The target is ribosome hibernation promoting factor from a Nitrospirota bacterium.

Target sequence, possibly one domain of the protein: MNVIITGRHMELTENLKKYAEEKMKKFNKYSGNITEATVTLGVEKYRHKAEVLLKINGMQIQAESITGEMYSSIDDVVEKLEHPIR

Starting binder, a nanobody numbered sequentially along its chain: QVQLVESGGGLVQPGGSLRLSCAASGFTFSDYIMGWYRQAPGKQRELVARFYGDFIKMYADSVKGRFTISGDNAKNTVYLQMNSLKPEDTAVYYCNAAESDNLFSPDAKDYWGQGTQVTVSS

Folding the sequences together gives this model.
């Protein structure tokens, strides 16, 4: 799986990039069919958005989360993708 | 009694648009993975789009950027907005509700609508 981390209207720190990359490693355990994951991180005032686009053969999946803190937004969007129905 | 009723199909020229609706009754659609499938004559039924909880959306590559799935919780209705329609989009479109805990591999029991015909022809 190829992982791409992008900033929108913000600077990506190395710590934030590393955190997002490590969280995306979870998906390597659940599916060998994901070819690319793009994580787009953006801040507008107090809104911290983490958006994930997964490319799977023949399909694309997109998910997003917005919270008051970027690490929380990354955690939440990954959780939604892992366990959408509990 | 669980029921899914599709509407909004019809005949449209290439490049046109249609909006399909799927009204759900007997259950709350937000508890399910909702989807649209289509079947053209002589072909297998194929996934077009799925969504869950307003925060996850899934599209087949063949419709990416042209079709948009959405939901209205108050009306318990799922929509498929179809833009830039092509003759190859001609098919019967089916609404689906699934009890899967995995978007990638749905194993739960499914409910299907009766379908609505979409024909893209000049």
């Amino acid at each position: 799986m190829n992982v791409i981390i992008t900033g929108r209207h913000m600077e990506l720190t190395e710590n934030l990039k590393k955190y997002a990359e490590e969280k995306m490693k979870k998906f390597n355990k659940y599916s060998g069919n994901i070819t690319e994951a793009t994580v787009t991180l953006g801040v507008e005032k107090y809104r911290h958005k983490a958006e994930v686009l997964l490319k799977i053969n023949g399909m694309q999946i997109q998910a997003e989360s917005i919270t008051g803190e970027m690490y929380s937004s990354i955690d939440d969007v990954v959780e939604k993708l892992e366990h959408p129905i509990r | 009694q669980v029921q899914l009723v599709e509407s909004g199909g019809g005949l449209v020229q290439p490049g046109g648009s249609l909006r399909l609706s799927c009204a759900a009754s007997g259950f709350t659609f937000s508890d399910y993975i909702m989807g649209w499938y289509r079947q053209a004559p002589g072909k297998q039924r194929e996934l077009v789009a799925r969504f869950y909880g307003d925060f996850i959306k899934m599209y087949a590559d063949s419709v990416k950027g042209r079709f948009t799935i959405s939901g209205d919780n108050a009306k318990n209705t799922v929509y498929l907005q179809m833009n830039s329609l092509k003759p190859e989009d001609t098919a019967v479109y089916y609404c689906n509700a699934a009890e899967s805990d995995n978007l990638f591999s749905p194993d739960a029991k499914d409910y299907w609508g009766q379908g609505t015909q979409v024909t893209v022809s000049s």

Every structure and every verdict on binding here is computed, read from predicted models of the complex and not measured at the bench.

## Asp101 to Trp

Hey, Asp101 to Trp: good idea or bad idea for binding? Bad idea; predicted binding drops, and the starting binder remains the parent. Asp101 sits in CDR3, where it only brushes the target's Pro84 and Ile85. The model finds no trustworthy placement for the variant, so Trp's own contacts can't be read. Trp is far bulkier than Asp, and a likely reason is that this spot has little room for it.

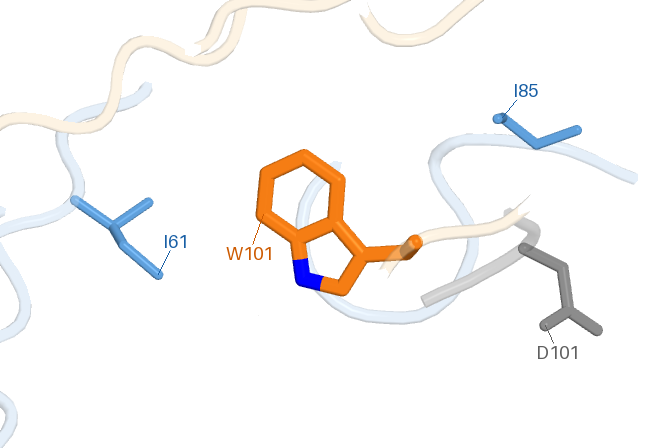
Asp101 to Trp near the target's Ile61 and Ile85, with the old side chain in gray, the new one in orange and the target in blue. Dashes in these pictures mark polar contacts in a single prediction; the discussion ignores those that don't recur across predictions.

## Phe55 to Leu

Does the Phe55 to Leu variant represent an improvement in binding to the target? No, a regression, and a large one by prediction; the parent stays. In the parent, this CDR2 residue rests on the target's Lys80, while its backbone hydrogen-bonds with the backbone of the target's Glu64. The variant's pose is too uncertain to show what Leu does instead. Leu is still oily, so the contacts alone don't explain so big a loss.

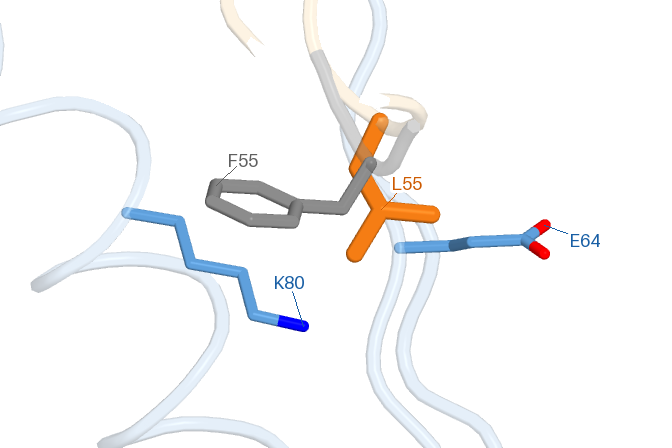
Phe55 to Leu beside the target's Glu64 and Lys80.

## Ile56 to Pro with Asp101 to Thr

Could you kindly advise me whether Ile56 to Pro plus Asp101 to Thr weakens or strengthens the grip of this binder on the target? Weakens it, by a wide margin in the prediction, so the parent is kept. Ile56, in CDR2, lies against the target's Pro84; Asp101, in CDR3, grazes Pro84 and Ile85. No reliable pose comes back for the pair. The two changes arrive together, so the loss can't be pinned on either one.

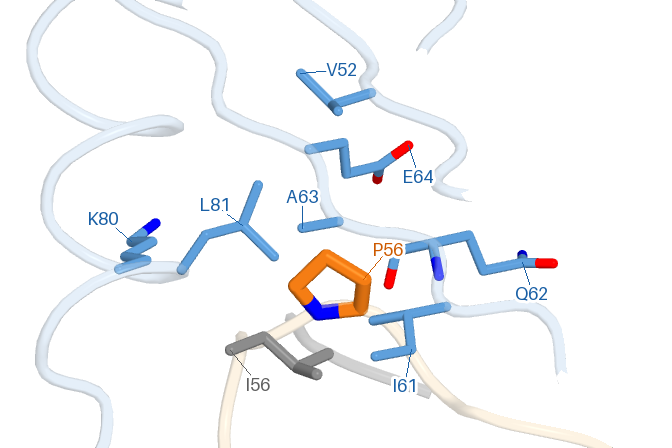
Ile56 to Pro, drawn with nearby target residues including Ile61, Lys80 and Leu81.

## Ile33 to Leu with Lys57 to Asn

Hey, Ile33 to Leu together with Lys57 to Asn: good idea or bad idea for binding? Bad idea; binding is predicted to drop, and the parent holds its place. Ile33, in CDR1, has no steady contact with the target. Lys57, in CDR2, pairs backbone to backbone with the target's Gln62, a bond that does not use the Lys side chain. The new contacts can't be trusted, and nothing here separates the two changes, so the cause stays open.

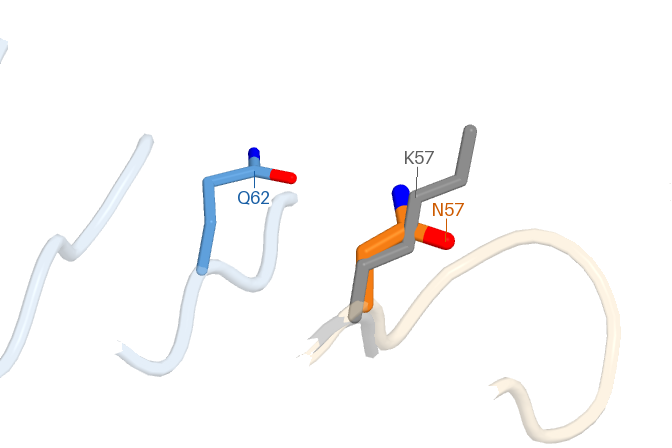
Lys57 to Asn beside the target's Gln62.

## Tyr59 to Arg

Does the Tyr59 to Arg variant represent an improvement in binding to the target? No, a regression in the prediction; the parent is unchanged. Tyr59 is at the end of CDR2, and its backbone hydrogen-bonds with the backbone of the target's Gln60. What Arg does is unclear, because the modelled pose is unreliable. The change trades an aromatic ring for a charged chain, and losing the ring may be what hurts, though the parent's steady contact here is a backbone one.

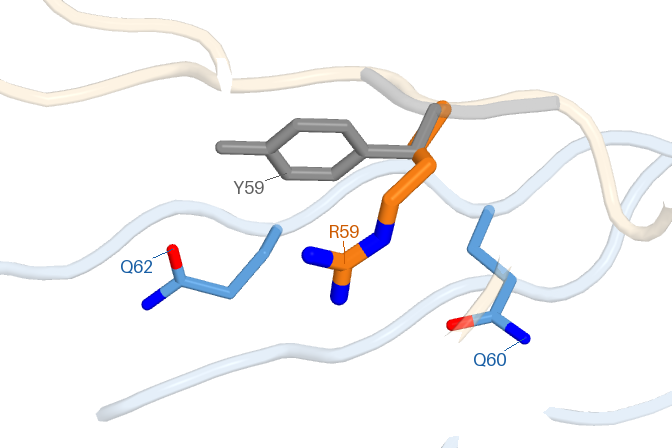
Tyr59 to Arg beside the target's Gln60 and Gln62.

## Phe104 to His

Could you kindly advise me whether Phe104 to His weakens or strengthens the grip of this binder on the target? Weakens it, according to the prediction, and the parent remains. Phe104, in CDR3, nestles against three oily target residues: Leu54, Ile56 and Ile61. His keeps a ring but is more polar, which probably suits such greasy company less well. Its actual contacts stay unknown, since the model doesn't settle on a pose.

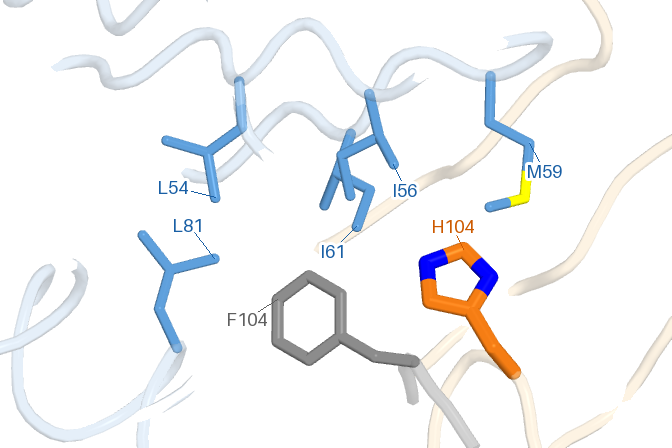
Phe104 to His among the target's Leu54, Ile56, Met59, Ile61 and Leu81.

## Phe55 to Gln

Hey, Phe55 to Gln: good idea or bad idea for binding? Bad idea; predicted binding drops, and the parent carries on. This is the CDR2 position that leans on the target's Lys80 and bonds through its backbone to Glu64. Gln is polar where Leu, tried earlier, is oily, yet both are predicted to do worse than Phe. Polarity alone therefore doesn't account for the result, and the uncertain pose offers no further clue.

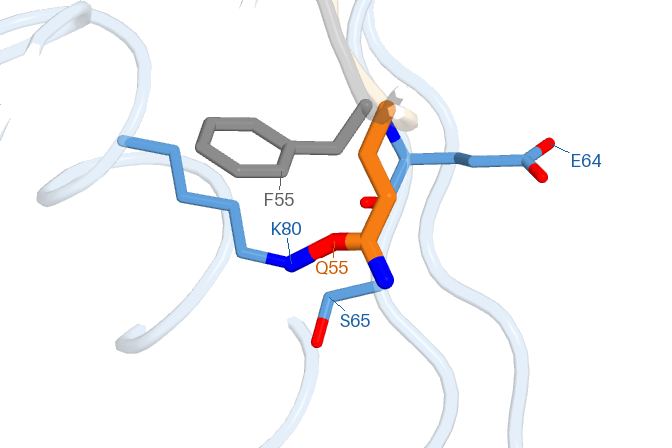
Phe55 to Gln beside the target's Glu64, Ser65 and Lys80.

## Asp54 to Ser with Pro106 to Arg

Does the variant with Asp54 to Ser and Pro106 to Arg represent an improvement in binding to the target? Yes, a predicted improvement, and both changes carry forward into a new parent. Neither Asp54, in CDR2, nor Pro106, in CDR3, touches the target steadily before or after. The differences appear elsewhere: Ile56 now reaches the target's Leu81, Ala60 meets Met59, and Asp101 hydrogen-bonds to His83, while Phe55 loses its backbone bond with Glu64. Which change brings the benefit can't be told.

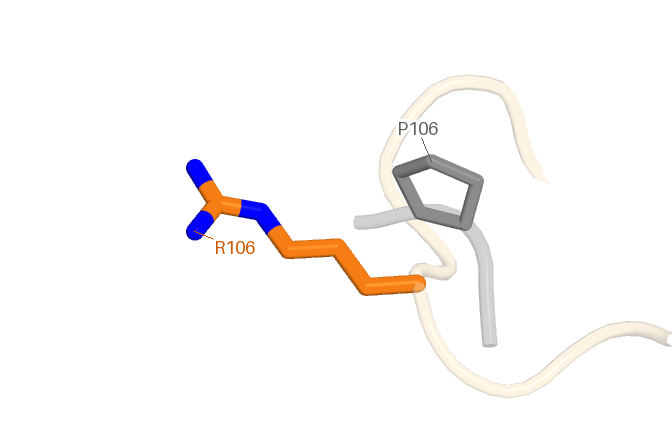
Pro106 to Arg, with no target residue close enough to be drawn.

## Ile56 to Ser with Tyr59 to Val

Could you kindly advise me whether Ile56 to Ser plus Tyr59 to Val weakens or strengthens the grip of this binder on the target? Weakens it, heavily, in the prediction; the parent stays. Ile56 now lies against the target's Leu81 and Pro84, and Tyr59 still makes its backbone bond with Gln60. The variant has no dependable pose. One change removes an oily side chain and the other an aromatic one, but the pair can't be split into separate effects.

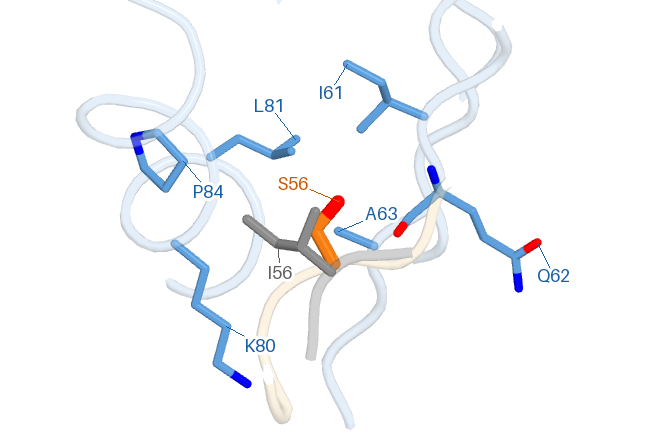
Ile56 to Ser near target residues including Lys80, Leu81 and Pro84.

## Ile56 to Val

Hey, Ile56 to Val: good idea or bad idea for binding? Good idea, affinity is predicted to rise, and Val56 joins the parent. In CDR2, Val keeps Ile's contacts with the target's Leu81 and Pro84 and adds one with Lys80. Val is slightly smaller but just as oily in character, so it plausibly fits the same patch a little better.

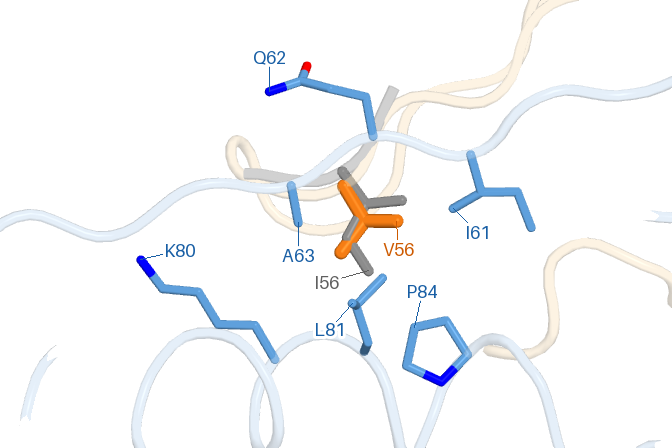
Ile56 to Val near target residues including Lys80, Leu81 and Pro84.

## Leu103 to Ala

Does the Leu103 to Ala variant represent an improvement in binding to the target? No, a large predicted regression, so the parent is retained. Leu103, in CDR3, presses on the target's Ile61 and Pro84 and shares a backbone bond with Pro84. Ala only skims Ile61 and Leu81. Other contacts go too: Met58 and Ala60 both leave Met59, and Asp101 loses its bond to His83. Ala is probably too small to fill the space Leu occupies.

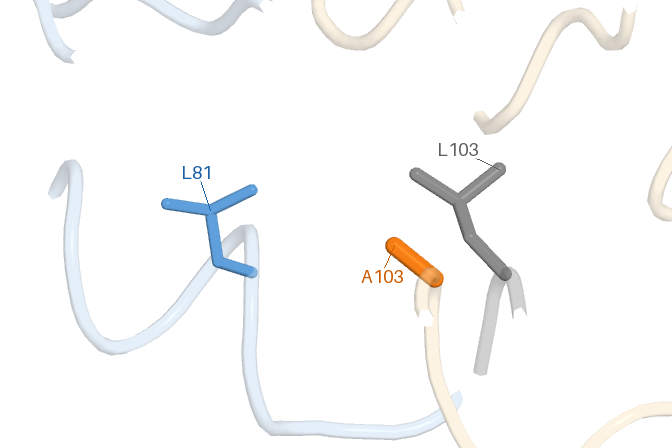
Leu103 to Ala beside the target's Leu81.

## Tyr52 to Ile

Could you kindly advise me whether Tyr52 to Ile weakens or strengthens the grip of this binder on the target? Weakens it, by prediction, and the parent goes on unchanged. Tyr52, in CDR2, sits against the target's Pro84, and Ile does the same. The listed contacts therefore don't explain the drop. The aromatic ring is what disappears, and Pro84 may simply be better served by a ring.

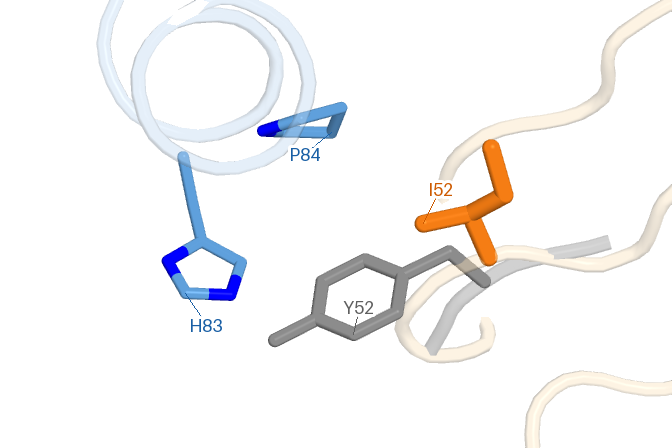
Tyr52 to Ile beside the target's His83 and Pro84.

## Phe55 to Gly

Hey, Phe55 to Gly: good idea or bad idea for binding? Good idea; affinity is predicted to rise by a large step, and Gly55 enters the parent. Phe's contact with the target's Lys80 goes, and Gly merely grazes Gln62. Around it, though, Ser54 takes up Lys80, while Ile33 and Tyr52 both reach Ile85. Ala60 lets go of Met59, and Asp101 of His83. Having no side chain, Gly may make room for its neighbors to settle closer.

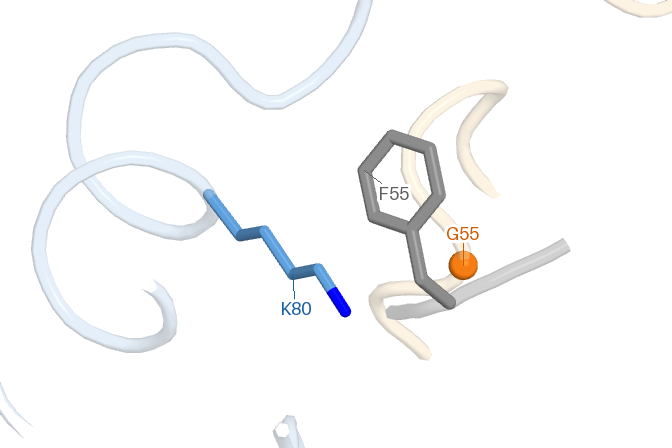
Phe55 to Gly beside the target's Lys80.

## Gly55 to Ser

Does the Gly55 to Ser variant represent an improvement in binding to the target? No, a regression, predicted to be large; the parent keeps Gly. Ser lightly touches the target's Gln62, Ala63, Glu64 and Lys80. Ala60 regains Met59 and Phe104 finds Ile85, but Ile33 and Tyr52 lose Ile85, and Ser54 loses Lys80. Even a small side chain here seems to cost the neighbors their places.

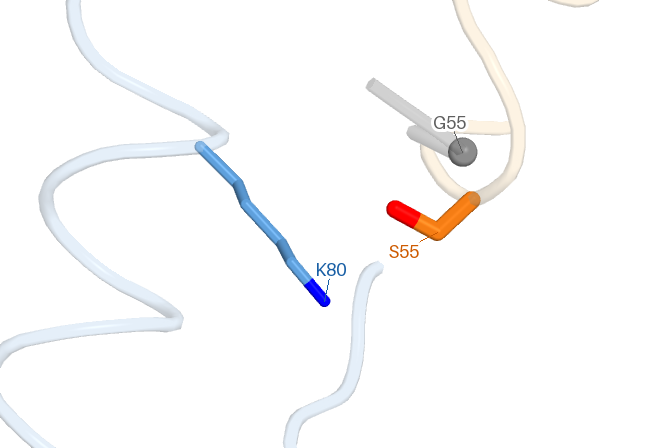
Gly55 to Ser beside the target's Lys80.

## Met58 to Arg

Could you kindly advise me whether Met58 to Arg weakens or strengthens the grip of this binder on the target? Weakens it, strongly, in the prediction, and the parent stands. Met58, in CDR2, lies on the target's Met59 and Ile61. No pose for Arg is firm enough to read. A positive charge is likely a poor match for those two oily side chains.

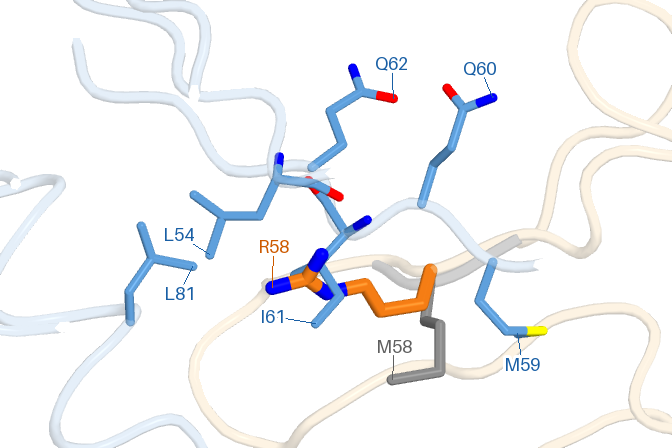
Met58 to Arg near target residues including Met59 and Ile61.

## Gly53 to Arg

Hey, Gly53 to Arg: good idea or bad idea for binding? Bad idea; binding is predicted to drop sharply, and the parent is kept. Gly53, in CDR2, only skims the target's Pro84 and Ile85. The Arg side chain hydrogen-bonds to the backbone of Ile85 and Arg86 and lies against Arg86, yet Ser54 loses its backbone bond with Pro84. Placing two positive charges together may also count against it.

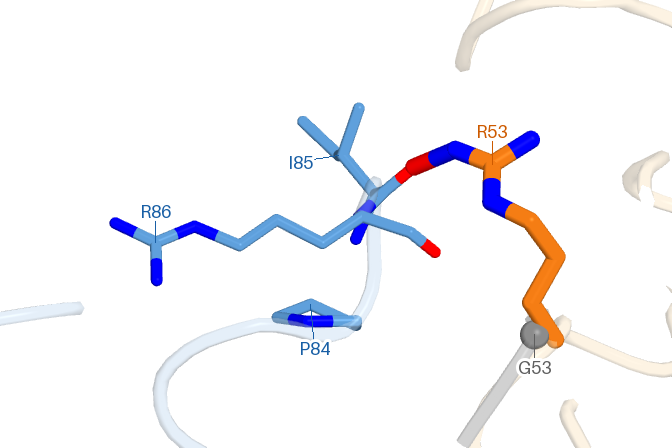
Gly53 to Arg beside the target's Pro84, Ile85 and Arg86.

## What this target wants from a binder

The best design overall is the last parent, which carries Asp54 to Ser, Phe55 to Gly, Ile56 to Val and Pro106 to Arg. It is predicted to bind far better than the starting binder.

Final binder: QVQLVESGGGLVQPGGSLRLSCAASGFTFSDYIMGWYRQAPGKQRELVARFYGSGVKMYADSVKGRFTISGDNAKNTVYLQMNSLKPEDTAVYYCNAAESDNLFSRDAKDYWGQGTQVTVSS

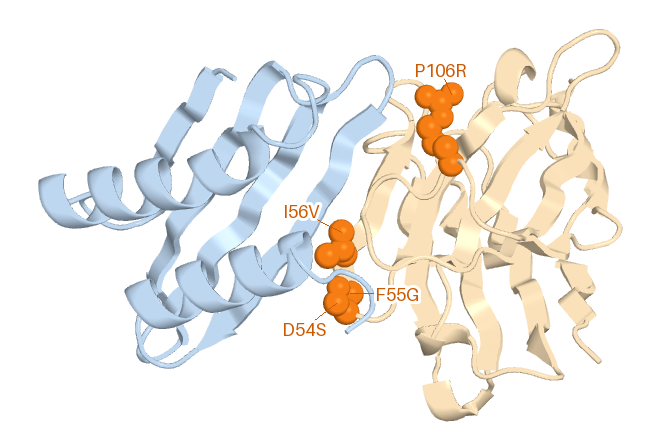
The whole final complex, with the target in pale blue, the binder in pale orange and the changed side chains as orange spheres.

The predictions favor an oily face on the binder. Met58 belongs on the target's Met59 and Ile61, Leu103 on Ile61 and Pro84, and Phe104 on Tyr30, Ile56 and Ile61. A charge at 58, a polar ring at 104 or a trimmed side chain at 103 is predicted to cost binding. Position 56 does best with a compact oily residue such as Val; Pro and Ser fare badly there, but only alongside other changes.

Aromatic residues look worth keeping at 52, against Pro84 and Ile85, and at 59, whose backbone bonds with Gln60. Position 55 is predicted to work best as Gly, since Phe, Leu, Gln and Ser all look inferior, and Gly53 is better left small than made Arg. Between them, Ser54 contacts Lys80 and Pro84 in the final model, though its own share of the gain is unproven, as is that of Arg106. Trp is best avoided at 101.

Leu47, Asp61 and Lys64, in the framework, also touch the target but are never varied, so keeping them is the cautious choice.